Nanobody substitutions against a Saprospirales DUF3024 domain-containing protein

The target is a DUF3024 domain-containing protein from Saprospirales: MKSKDIQKGTTPEQAHELLYKYHEFIRPPEEIRNKLDIGYSFDGRYIEFFEIRPDWTDKTIIRHHPYAKIRYVKAHGVWRLFWRRASGKWETYKPFPESSDLGDLLEVIDEDSYGCFKG

The starting nanobody, numbered sequentially along its chain like the target, is: EVQLVESGGGLVQPGGSLRLSCTASGMIHSINIMGWYRQAPGNQRELAATITSRGKPIYADSVKGRFTISRDKNTVYLQMNSLKPEDTAVYYCHLFDVPAPRDAIDYWGQGTQVTVSS

The two are predicted to dock like this:
Amino acid sequence: MKSKDIQKGTTPEQAHELLYKYHEFIRPPEEIRNKLDIGYSFDGRYIEFFEIRPDWTDKTIIRHHPYAKIRYVKAHGVWRLFWRRASGKWETYKPFPESSDLGDLLEVIDEDSYGCFKG
Amino acid sequence: EVQLVESGGGLVQPGGSLRLSCTASGMIHSINIMGWYRQAPGNQRELAATITSRGKPIYADSVKGRFTISRDKNTVYLQMNSLKPEDTAVYYCHLFDVPAPRDAIDYWGQGTQVTVSS
């Protein structure tokens, strides 16, 4: 039987506001957004972050380059973090694969000094 | 070529302490993350703690406040205090080696048994 300890975490309902504020914080300055911007989606269970860039050969085509995915696992009350290899394959981010606190995972993505999320 | 050598497991009573160590050798890039996963019988392998090459520690919720990870170059240590029966598991050293952006190689140790039992 699992412990009865109650641990505060980020619910999907709370995540909407957190993601909105986080996105405003990480977006590039407005003057460079035509060359590089950041977007996200959230459907209540899956969060996806992506870079937005013009295609290098046809600048009229705008590309979304996903770099991080976070999945809410309701049964355990945790968020799970995935990264996208250069090959295009998604894998669990083994250095810090999950947290009940969504902010912890956002911080990990931001501190990506190793180029696993944005390279 | 890359080898991870773990030590420090054993049998301990509830409330006791153990210190695990793991040394990585071979061709390891300057950018890497080392840590410890654990696997109890019948469970999936789960993260316990990690530490970056710059020394920033990250802990699973289940071990915060009881476990301390530290690192000296390519040797990582896990100090486990206030051990509970639910900490019983095989503990695996993990190296997440980053040779290039968006590219990484996972290396695993053979595991060391930690048993917490009265």
């Amino acid at each position: 039987m699992k412990s009865k300890d109650i641990q505060k975490g980020t619910t999907p309902e709370q995540a909407h506001e957190l993601l909105y504020k986080y996105h405003e914080f990480i977006r590039p300055p407005e003057e460079i957004r035509n060359k590089l911007d950041i977007g996200y989606s959230f459907d209540g269970r899956y969060i996806e972050f992506f870079e937005i860039r013009p295609d290098w050969t046809d600048k009229t085509i705008i590309r979304h380059h996903p770099y991080a995915k976070i999945r809410y696992v309701k049964a355990h009350g945790v968020w799970r973090l995935f990264w996208r290899r250069a090959s295009g394959k998604w894998e669990t981010y083994k250095p810090f694969p999950e947290s009940s606190d969504l902010g912890d995972l956002l911080e990990v993505i931001d501190e990506d000094s190793y180029g696993c999320f944005k390279g | 070529e890359v080898q991870l050598v773990e030590s420090g497991g054993g049998l301990v009573q509830p409330g006791g302490s153990l210190r695990l160590s793991c040394t990585a050798s071979g061709m390891i890039h300057s950018i890497n993350i080392m840590g410890w996963y654990r696997q109890a019988p019948g469970n999936q392998r789960e993260l316990a703690a990690t530490i970056t090459s710059r020394g920033k520690p990250i802990y699973a919720d289940s071990v915060k406040g009881r476990f301390t990870i530290s690192r000296d170059k390519n040797t990582v240590y896990l100090q486990m205090n206030s051990l509970k029966p639910e900490d019983t598991a095989v503990y695996y050293c993990h190296l997440f080696d980053v040779p290039a952006p968006r590219d990484a190689i996972d290396y695993w140790g053979q595991g060391t048994q930690v048993t917490v039992s009265s």

All structures and effects described here come from a predictive model, and real binding may differ.

Trial 1. Substituting arginine 54 to isoleucine, valine 98 to leucine, proline 101 to asparagine and aspartate 106 to tryptophan is expected to reduce affinity sharply. The variant cannot be placed reliably on the target. In the starting design, binder Arg54 (CDR2) hydrogen-bonds to target Ser113 and binder Asp106 (CDR3) forms a salt bridge with target Lys94. Neither replacement can make the same bond, a plausible cause of the decline. The starting design remains the incumbent, the best so far.

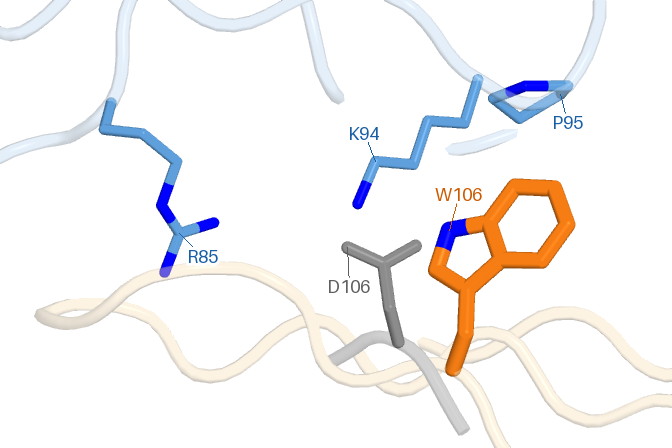
Aspartate 106 to tryptophan near target Arg85, Lys94 and Pro95, with the old side chain gray, the new one orange and target residues blue. The close-ups each come from a single predicted structure, whose polar contacts are dashed; the discussion ignores those that don't recur across predictions.

Trial 2. Arginine 54 to lysine with isoleucine 58 to tyrosine is expected to enhance affinity. In CDR2, Lys54 gives up the bond to target Ser113, while Tyr58 keeps isoleucine's contact with target Phe96 and also reaches helix residues Glu107 and Val108. Binder Lys64 gains a salt bridge to target Asp104. The broad aromatic ring is the likelier source of the gain, though it is not tested alone. Both substitutions are carried forward.

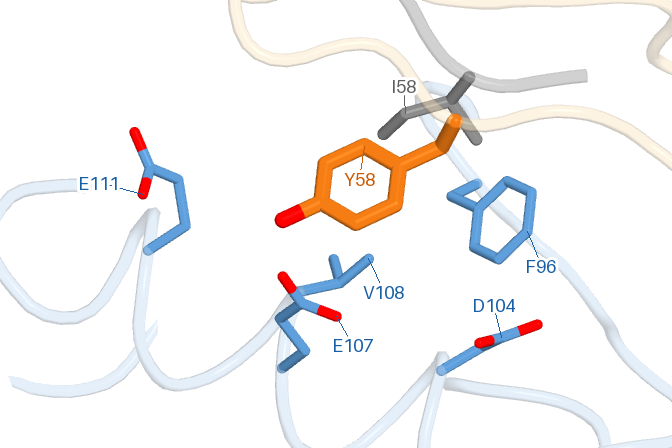
Isoleucine 58 to tyrosine beside target Phe96, Glu107 and Val108.

Trial 3. Isoleucine 33 to valine, phenylalanine 96 to histidine, arginine 102 to lysine and aspartate 106 to tyrosine are together expected to reduce affinity greatly. Binder Phe96 in CDR3 lies against target Trp83, Tyr93, Pro95 and Cys116, whereas the smaller, more polar histidine retains only Pro95. Binder Tyr106 trades the salt bridge with target Lys94 for a hydrogen bond to Glu91, and binder Lys102 loses target Cys116. These losses seem to outweigh the contact binder Val33 adds with target Tyr114. The incumbent stays.

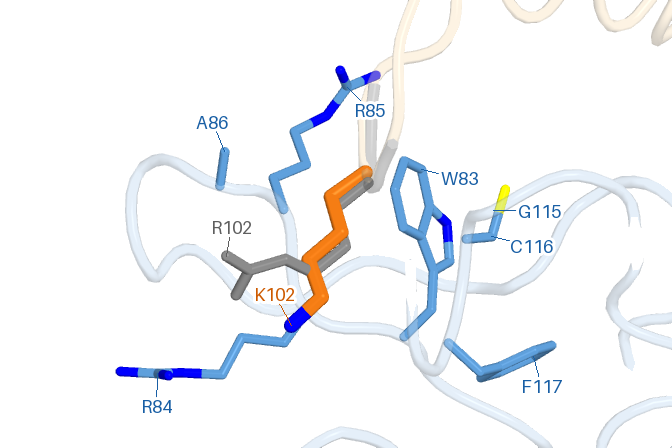
Arginine 102 to lysine near target Arg85, Ala86, Gly115 and Cys116.

Trial 4. With asparagine 32 to isoleucine and proline 57 to alanine, expected affinity is about unchanged. Neither position, in CDR1 and CDR2 respectively, engages the target consistently before or after, which probably explains the indifference. Binder Val98 settles against target Cys116 without evident benefit, and neither substitution is kept.

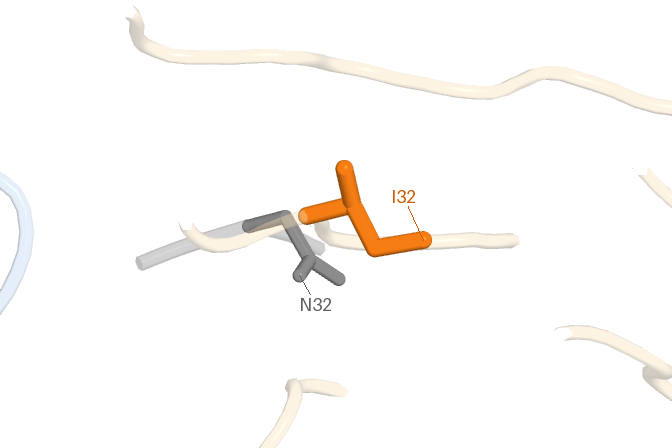
Asparagine 32 to isoleucine, with no target residue near enough to draw.

Trial 5. Changing tyrosine 58 to phenylalanine, histidine 94 to valine, phenylalanine 96 to methionine and arginine 102 to isoleucine is expected to reduce affinity severely. No dependable complex emerges. Binder Met96 lacks the flat ring that lay against target Trp83 and Tyr93, and branched Ile102 may disturb the CDR3 backbone where it bonds to target Ala86 and Gly115. Both explanations are tentative, and the incumbent stands.

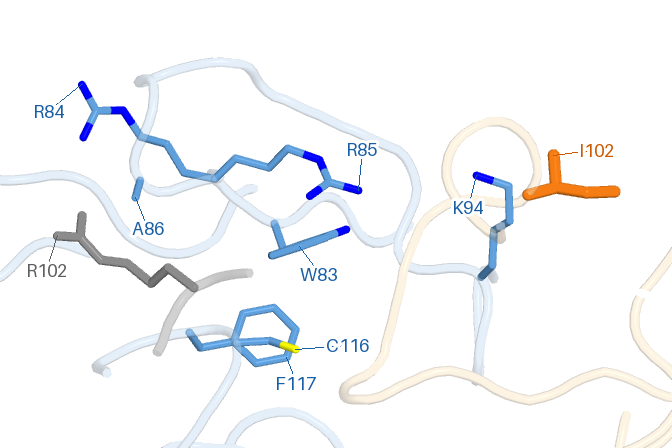
Arginine 102 to isoleucine, laid onto the earlier pose near target Arg84, Arg85 and Ala86.

Trial 6. Asparagine 32 to isoleucine, isoleucine 33 to serine, lysine 54 to arginine and valine 98 to leucine are jointly expected to enhance affinity. The nanobody shifts on the target. Binder Ile32 now meets target Pro95 and Cys116, and Ser33 stays against Pro95. Binder Arg54 reaches target Glu111, and binder Leu98 rests on target Gly115, while framework Tyr37 leaves target Lys94. Since Ile32 made no steady contact in trial 4, the smaller neighbor at 33 may be what lets it approach. This variant becomes the incumbent.

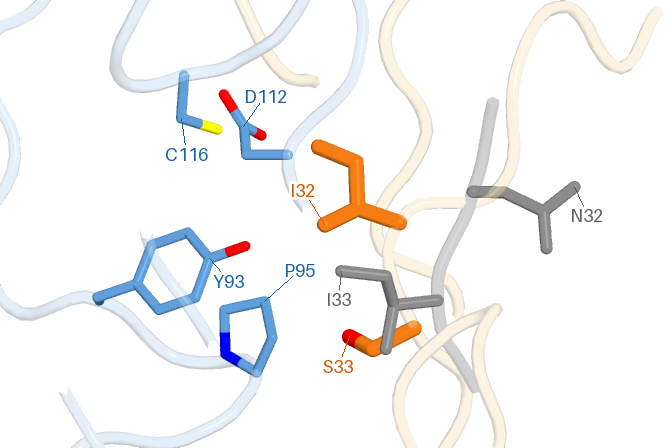
Isoleucine 33 to serine and asparagine 32 to isoleucine near target Tyr93, Pro95 and Cys116.

Trial 7. The combination of serine 30 to arginine, lysine 56 to arginine and arginine 102 to glycine is expected to enhance affinity. Binder Arg56 remains against target Phe96 and Val108, and its salt bridges move from Asp104 and Glu107 to Glu107 and Glu111. Its broad, charged tip suits this acidic helix. Binder Gly102 gives up side-chain contacts but preserves the backbone hydrogen bonds to target Ala86 and Gly115, and removes a positive charge near target Arg84, possibly relieving repulsion. Binder Arg30 only grazes the target. All three are carried forward, with the credit undivided.

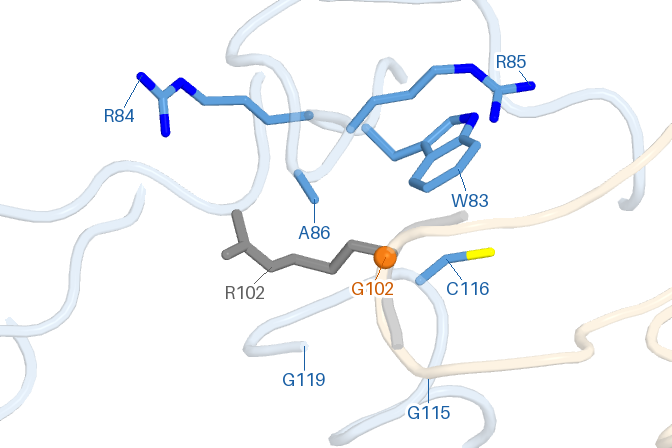
Arginine 102 to glycine beside target Arg84, Ala86 and Gly115.

Trial 8. For arginine 30 to serine, serine 33 to valine, arginine 56 to lysine and proline 57 to alanine, the expectation is a large reduction in affinity. The binding position becomes uncertain. Ser30 and Lys56 both served in earlier incumbents, and Ala57 did no evident harm in trial 4. Binder Val33 might crowd target Pro95 in the shifted arrangement, or lysine might span the target's glutamates less well, but the cause is unresolved. Nothing is kept.

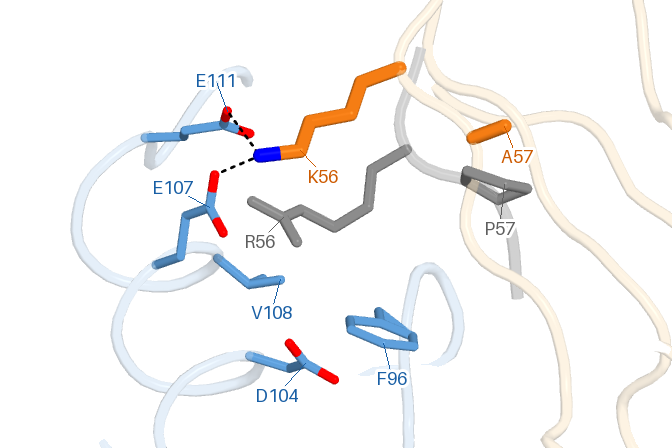
Arginine 56 to lysine and proline 57 to alanine near target Phe96, Glu107 and Glu111.

Trial 9. Tyrosine 58 to glutamate, histidine 94 to lysine and proline 101 to aspartate are expected to reduce affinity markedly. The model finds no convincing placement. In the incumbent, binder Tyr58 covers target Phe96, Pro97 and Glu98 and hydrogen-bonds to the last. Glutamate would remove the ring and bring a negative charge toward that acid, while the binder's new Lys94 would sit near the target's own Lys94. Repulsion is plausible at both sites, and the incumbent holds.

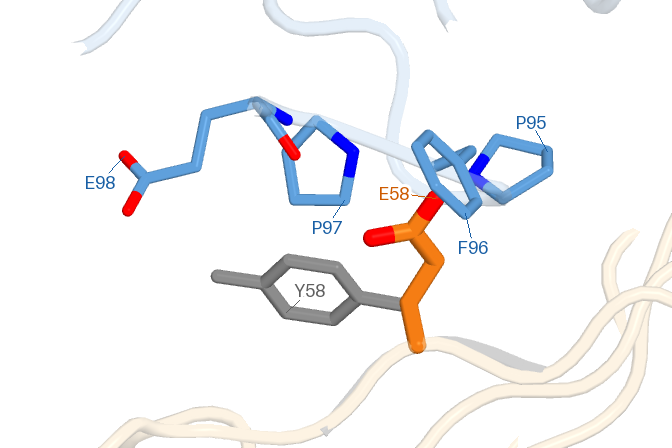
Tyrosine 58 to glutamate, laid onto the earlier pose beside target Phe96, Pro97 and Glu98.

Trial 10. Substituting isoleucine 32 to methionine, histidine 94 to threonine and alanine 104 to phenylalanine is expected to reduce affinity substantially. The resulting complex is too uncertain to read. Binder Ala104 in CDR3 sits against target Trp83 with its backbone bonded to Arg85, so a phenyl ring may push the loop off this strand. Flexible methionine may also fit target Pro95 less snugly than isoleucine. The substitutions are dropped.

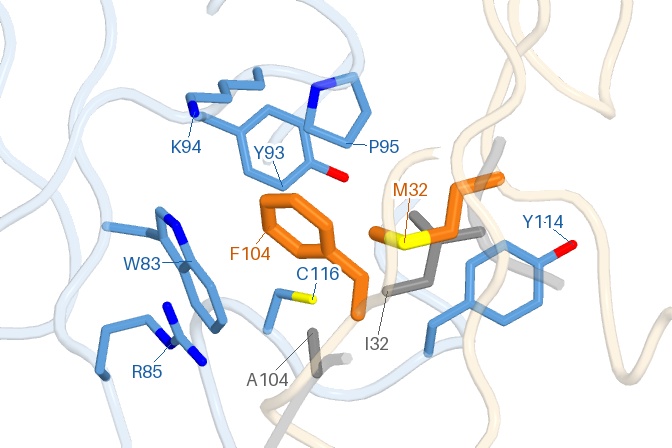
Isoleucine 32 to methionine and alanine 104 to phenylalanine near target Trp83, Arg85 and Pro95.

Trial 11. Isoleucine 32 to phenylalanine, serine 33 to tyrosine, phenylalanine 96 to isoleucine and proline 101 to threonine bring a steep expected reduction in affinity. No trustworthy arrangement is found. Binder positions 32, 33 and 96 all touch target Pro95 in the incumbent. Adding two rings in CDR1 may overfill that space, while Ile96 removes the ring that meets target Trp83. The incumbent is retained.

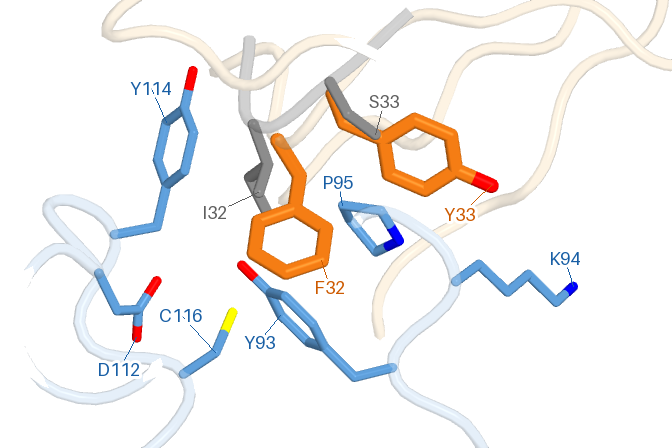
Isoleucine 32 to phenylalanine and serine 33 to tyrosine around target Tyr93, Pro95 and Cys116.

Trial 12. Changing threonine 52 to tyrosine, proline 101 to valine, glycine 102 to leucine and alanine 104 to methionine is expected to reduce affinity heavily. The nanobody has no well-defined position. Each replacement is bulkier than a residue already touching the target: binder Thr52 at Pro95, Pro101 at Gly119, Gly102 at Ala86 and Ala104 at Trp83. Crowding or a reshaped CDR3 could be responsible, although position 102 once accommodated arginine. None is adopted.

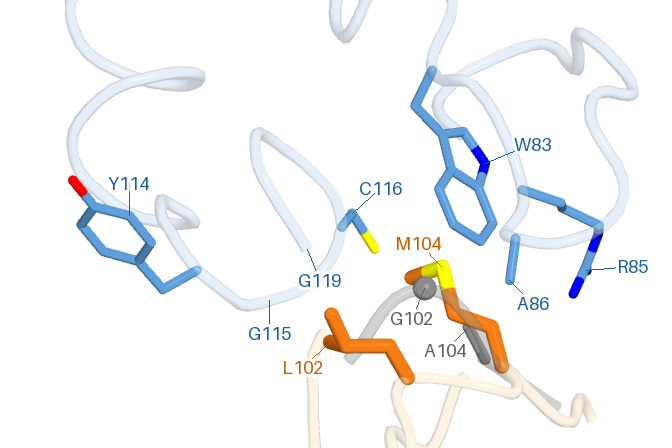
Glycine 102 to leucine and alanine 104 to methionine, laid onto the earlier pose near target Trp83, Arg85 and Ala86.

Trial 13. Isoleucine 32 to tryptophan, threonine 52 to tyrosine, glycine 102 to tryptophan and aspartate 103 to glutamine are expected to reduce affinity drastically. Again the placement is unreliable. Binder Trp32 and Tyr52 would both need room around target Pro95, where compact side chains already make contact, so overpacking is a reasonable guess. Binder Asp103 only brushes target Trp83 and Arg85, leaving its role unclear. The incumbent stays.

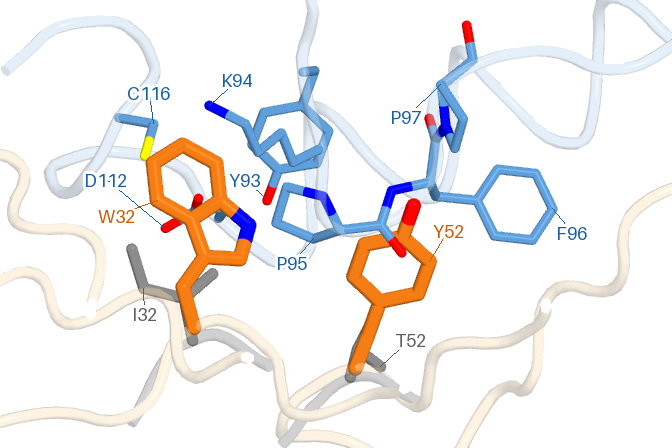
Isoleucine 32 to tryptophan and threonine 52 to tyrosine, laid onto the earlier pose around target Pro95 and Phe96.

Trial 14. With isoleucine 32 to asparagine, threonine 50 to valine, tyrosine 58 to tryptophan and glycine 102 to alanine, affinity is expected to be much reduced. The model cannot settle on a complex. Binder Thr50 in CDR2 hydrogen-bonds to the backbone of target Pro95, and valine has a similar shape but no hydroxyl. Trp58 likewise lacks the hydroxyl suited to target Glu98. Lost polar bonds may therefore matter, and the variant is set aside.

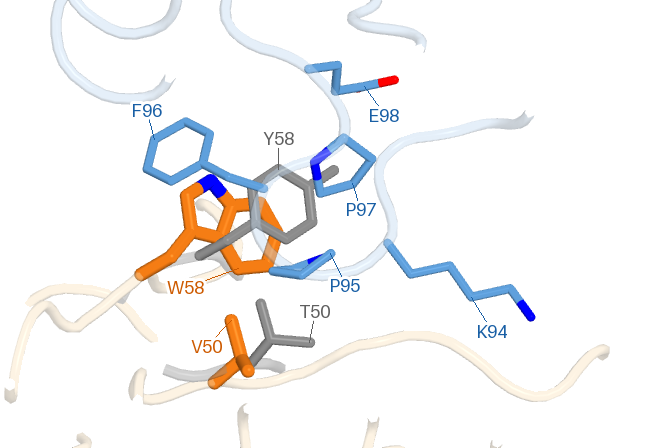
Tyrosine 58 to tryptophan and threonine 50 to valine along target Pro95, Phe96, Pro97 and Glu98.

Trial 15. Proline 57 to alanine, histidine 94 to threonine, leucine 98 to glutamine and glycine 102 to aspartate are expected to reduce affinity considerably. Binder Asp102 keeps the backbone bond to target Ala86 but loses the one to Gly115. Binder Gln98 also leaves target Gly115, bonding instead to the backbone of Tyr114, and binder Thr94 loses histidine's faint contact with target Lys94. A looser hold on the target's C-terminal loop may explain the result. The incumbent is unchanged.

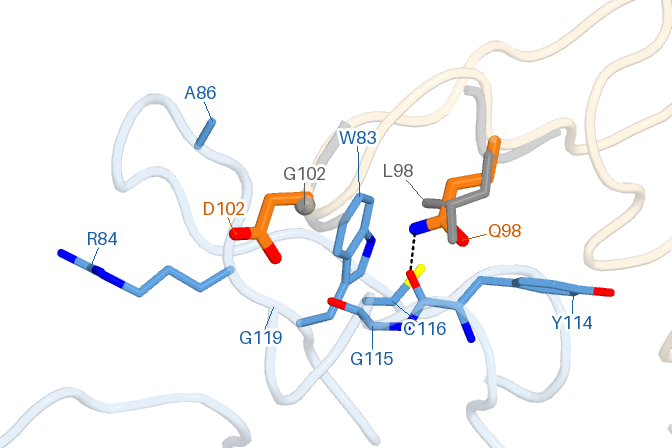
Glycine 102 to aspartate and leucine 98 to glutamine near target Ala86, Tyr114 and Gly115.

Trial 16. Isoleucine 31 to valine, arginine 54 to lysine and proline 57 to alanine leave expected affinity essentially level. Binder position 31 stays clear of the target, Lys54 rests against target Glu111 as arginine does, and Ala57 skims target Phe96 like proline. Binder Ile32 picks up target Asp112 to no apparent advantage, so the incumbent remains.

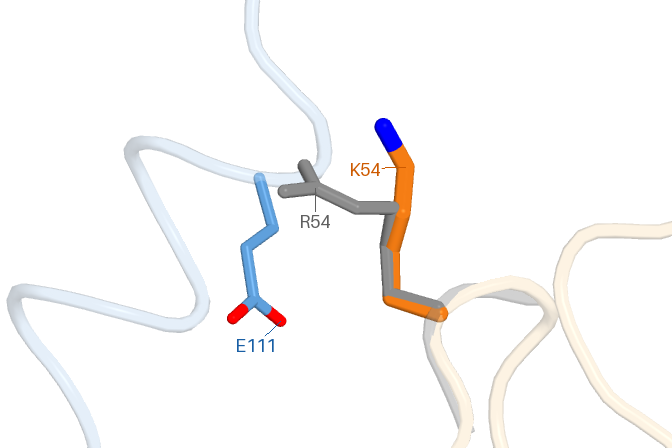
Arginine 54 to lysine beside target Glu111.

Trial 17. Substituting threonine 52 to isoleucine, arginine 56 to threonine, glycine 102 to methionine and aspartate 103 to glutamate is expected to reduce affinity strongly. Binder Ile52 and Met102 both add contacts, but Thr56 replaces arginine's salt bridges and its contacts with target Phe96 and Val108 with a hydrogen bond to Glu111. Binder Tyr58 also slips off target Pro97 and Glu98, and binder Ile32 off Pro95. The added nonpolar surface apparently cannot compensate, and nothing is carried forward.

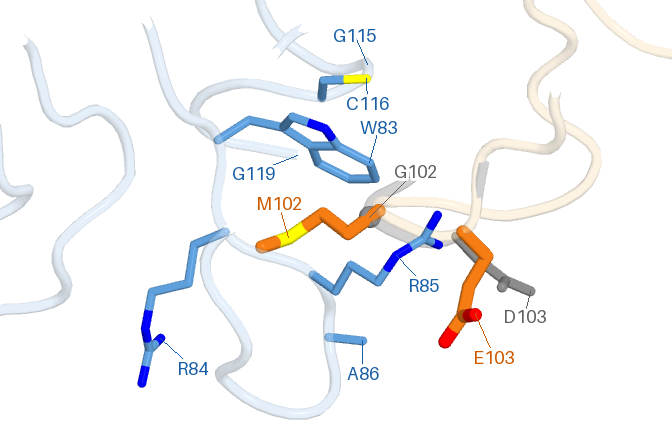
Glycine 102 to methionine and aspartate 103 to glutamate near target Arg85, Ala86 and Gly119.

Trial 18. Arginine 54 to lysine with proline 57 to alanine is expected to make little difference to affinity. Binder Lys54 preserves the contact with target Glu111, and Ala57 remains at the edge of target Phe96. As in trial 16, both positions appear to tolerate these replacements, and the incumbent stands.

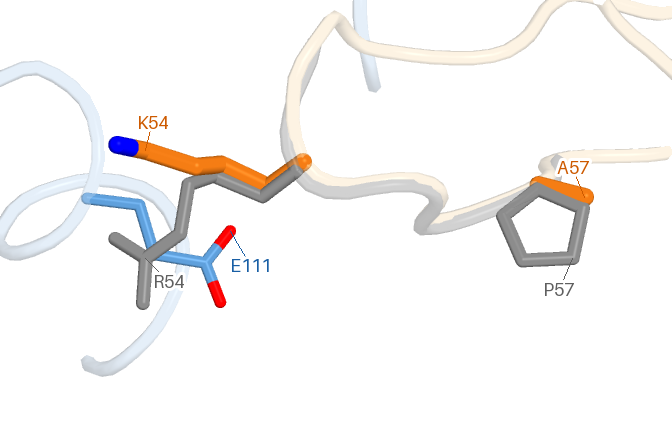
Arginine 54 to lysine and proline 57 to alanine, with target Glu111 drawn.

The best design overall comes from trial 7 and differs from the start by Arg30, Ile32, Ser33, Arg56, Tyr58, Leu98 and Gly102. Its interface is confidently modelled, and its expected affinity is far higher than the start's. Its sequence is: EVQLVESGGGLVQPGGSLRLSCTASGMIHRIISMGWYRQAPGNQRELAATITSRGRPYYADSVKGRFTISRDKNTVYLQMNSLKPEDTAVYYCHLFDLPAPGDAIDYWGQGTQVTVSS

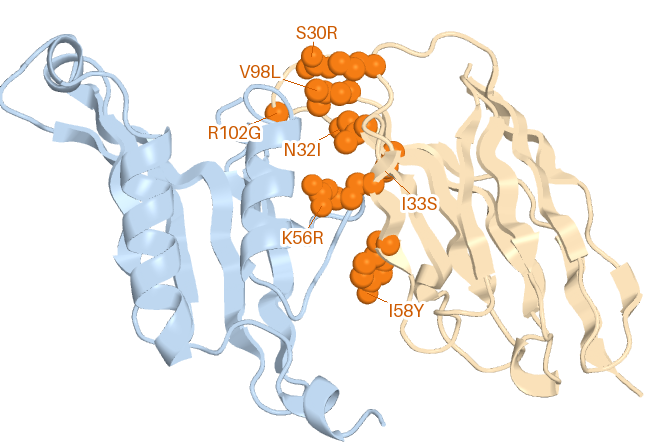
The whole final complex, with the target pale blue, the binder pale orange and side chains that differ from the start as orange spheres.

The predictions favor a binder that surrounds the target's Lys94 to Glu98 loop. Around target Pro95, they favor binder Ile32 with a small Ser33, a compact Thr52 and the hydroxyl of Thr50. Binder Phe96 supplies a ring between target Pro95 and Trp83, Tyr58 offers a ring and hydroxyl to target Phe96 through Glu98, and Asp106 supplies a negative charge for target Lys94. On the acidic helix, a long cation at binder 56, arginine in the best design, pairs with target Glu107 and Glu111.

In CDR3, the predictions favor Pro101, Gly102 and a small Ala104, holding the backbone against target Arg85, Ala86 and Gly115, with Leu98 also resting on Gly115. Valine at binder 31, lysine at 54 and alanine at 57 appear tolerated. The predictions disfavor added aromatic bulk around target Pro95, larger side chains at binder 104, like charges facing target Lys94 or Glu98, and loss of the salt bridges. Every variant replacing binder His94, Phe96 or Pro101 also fares much worse. Because the substitutions always come in groups, these preferences are inferences about individual positions.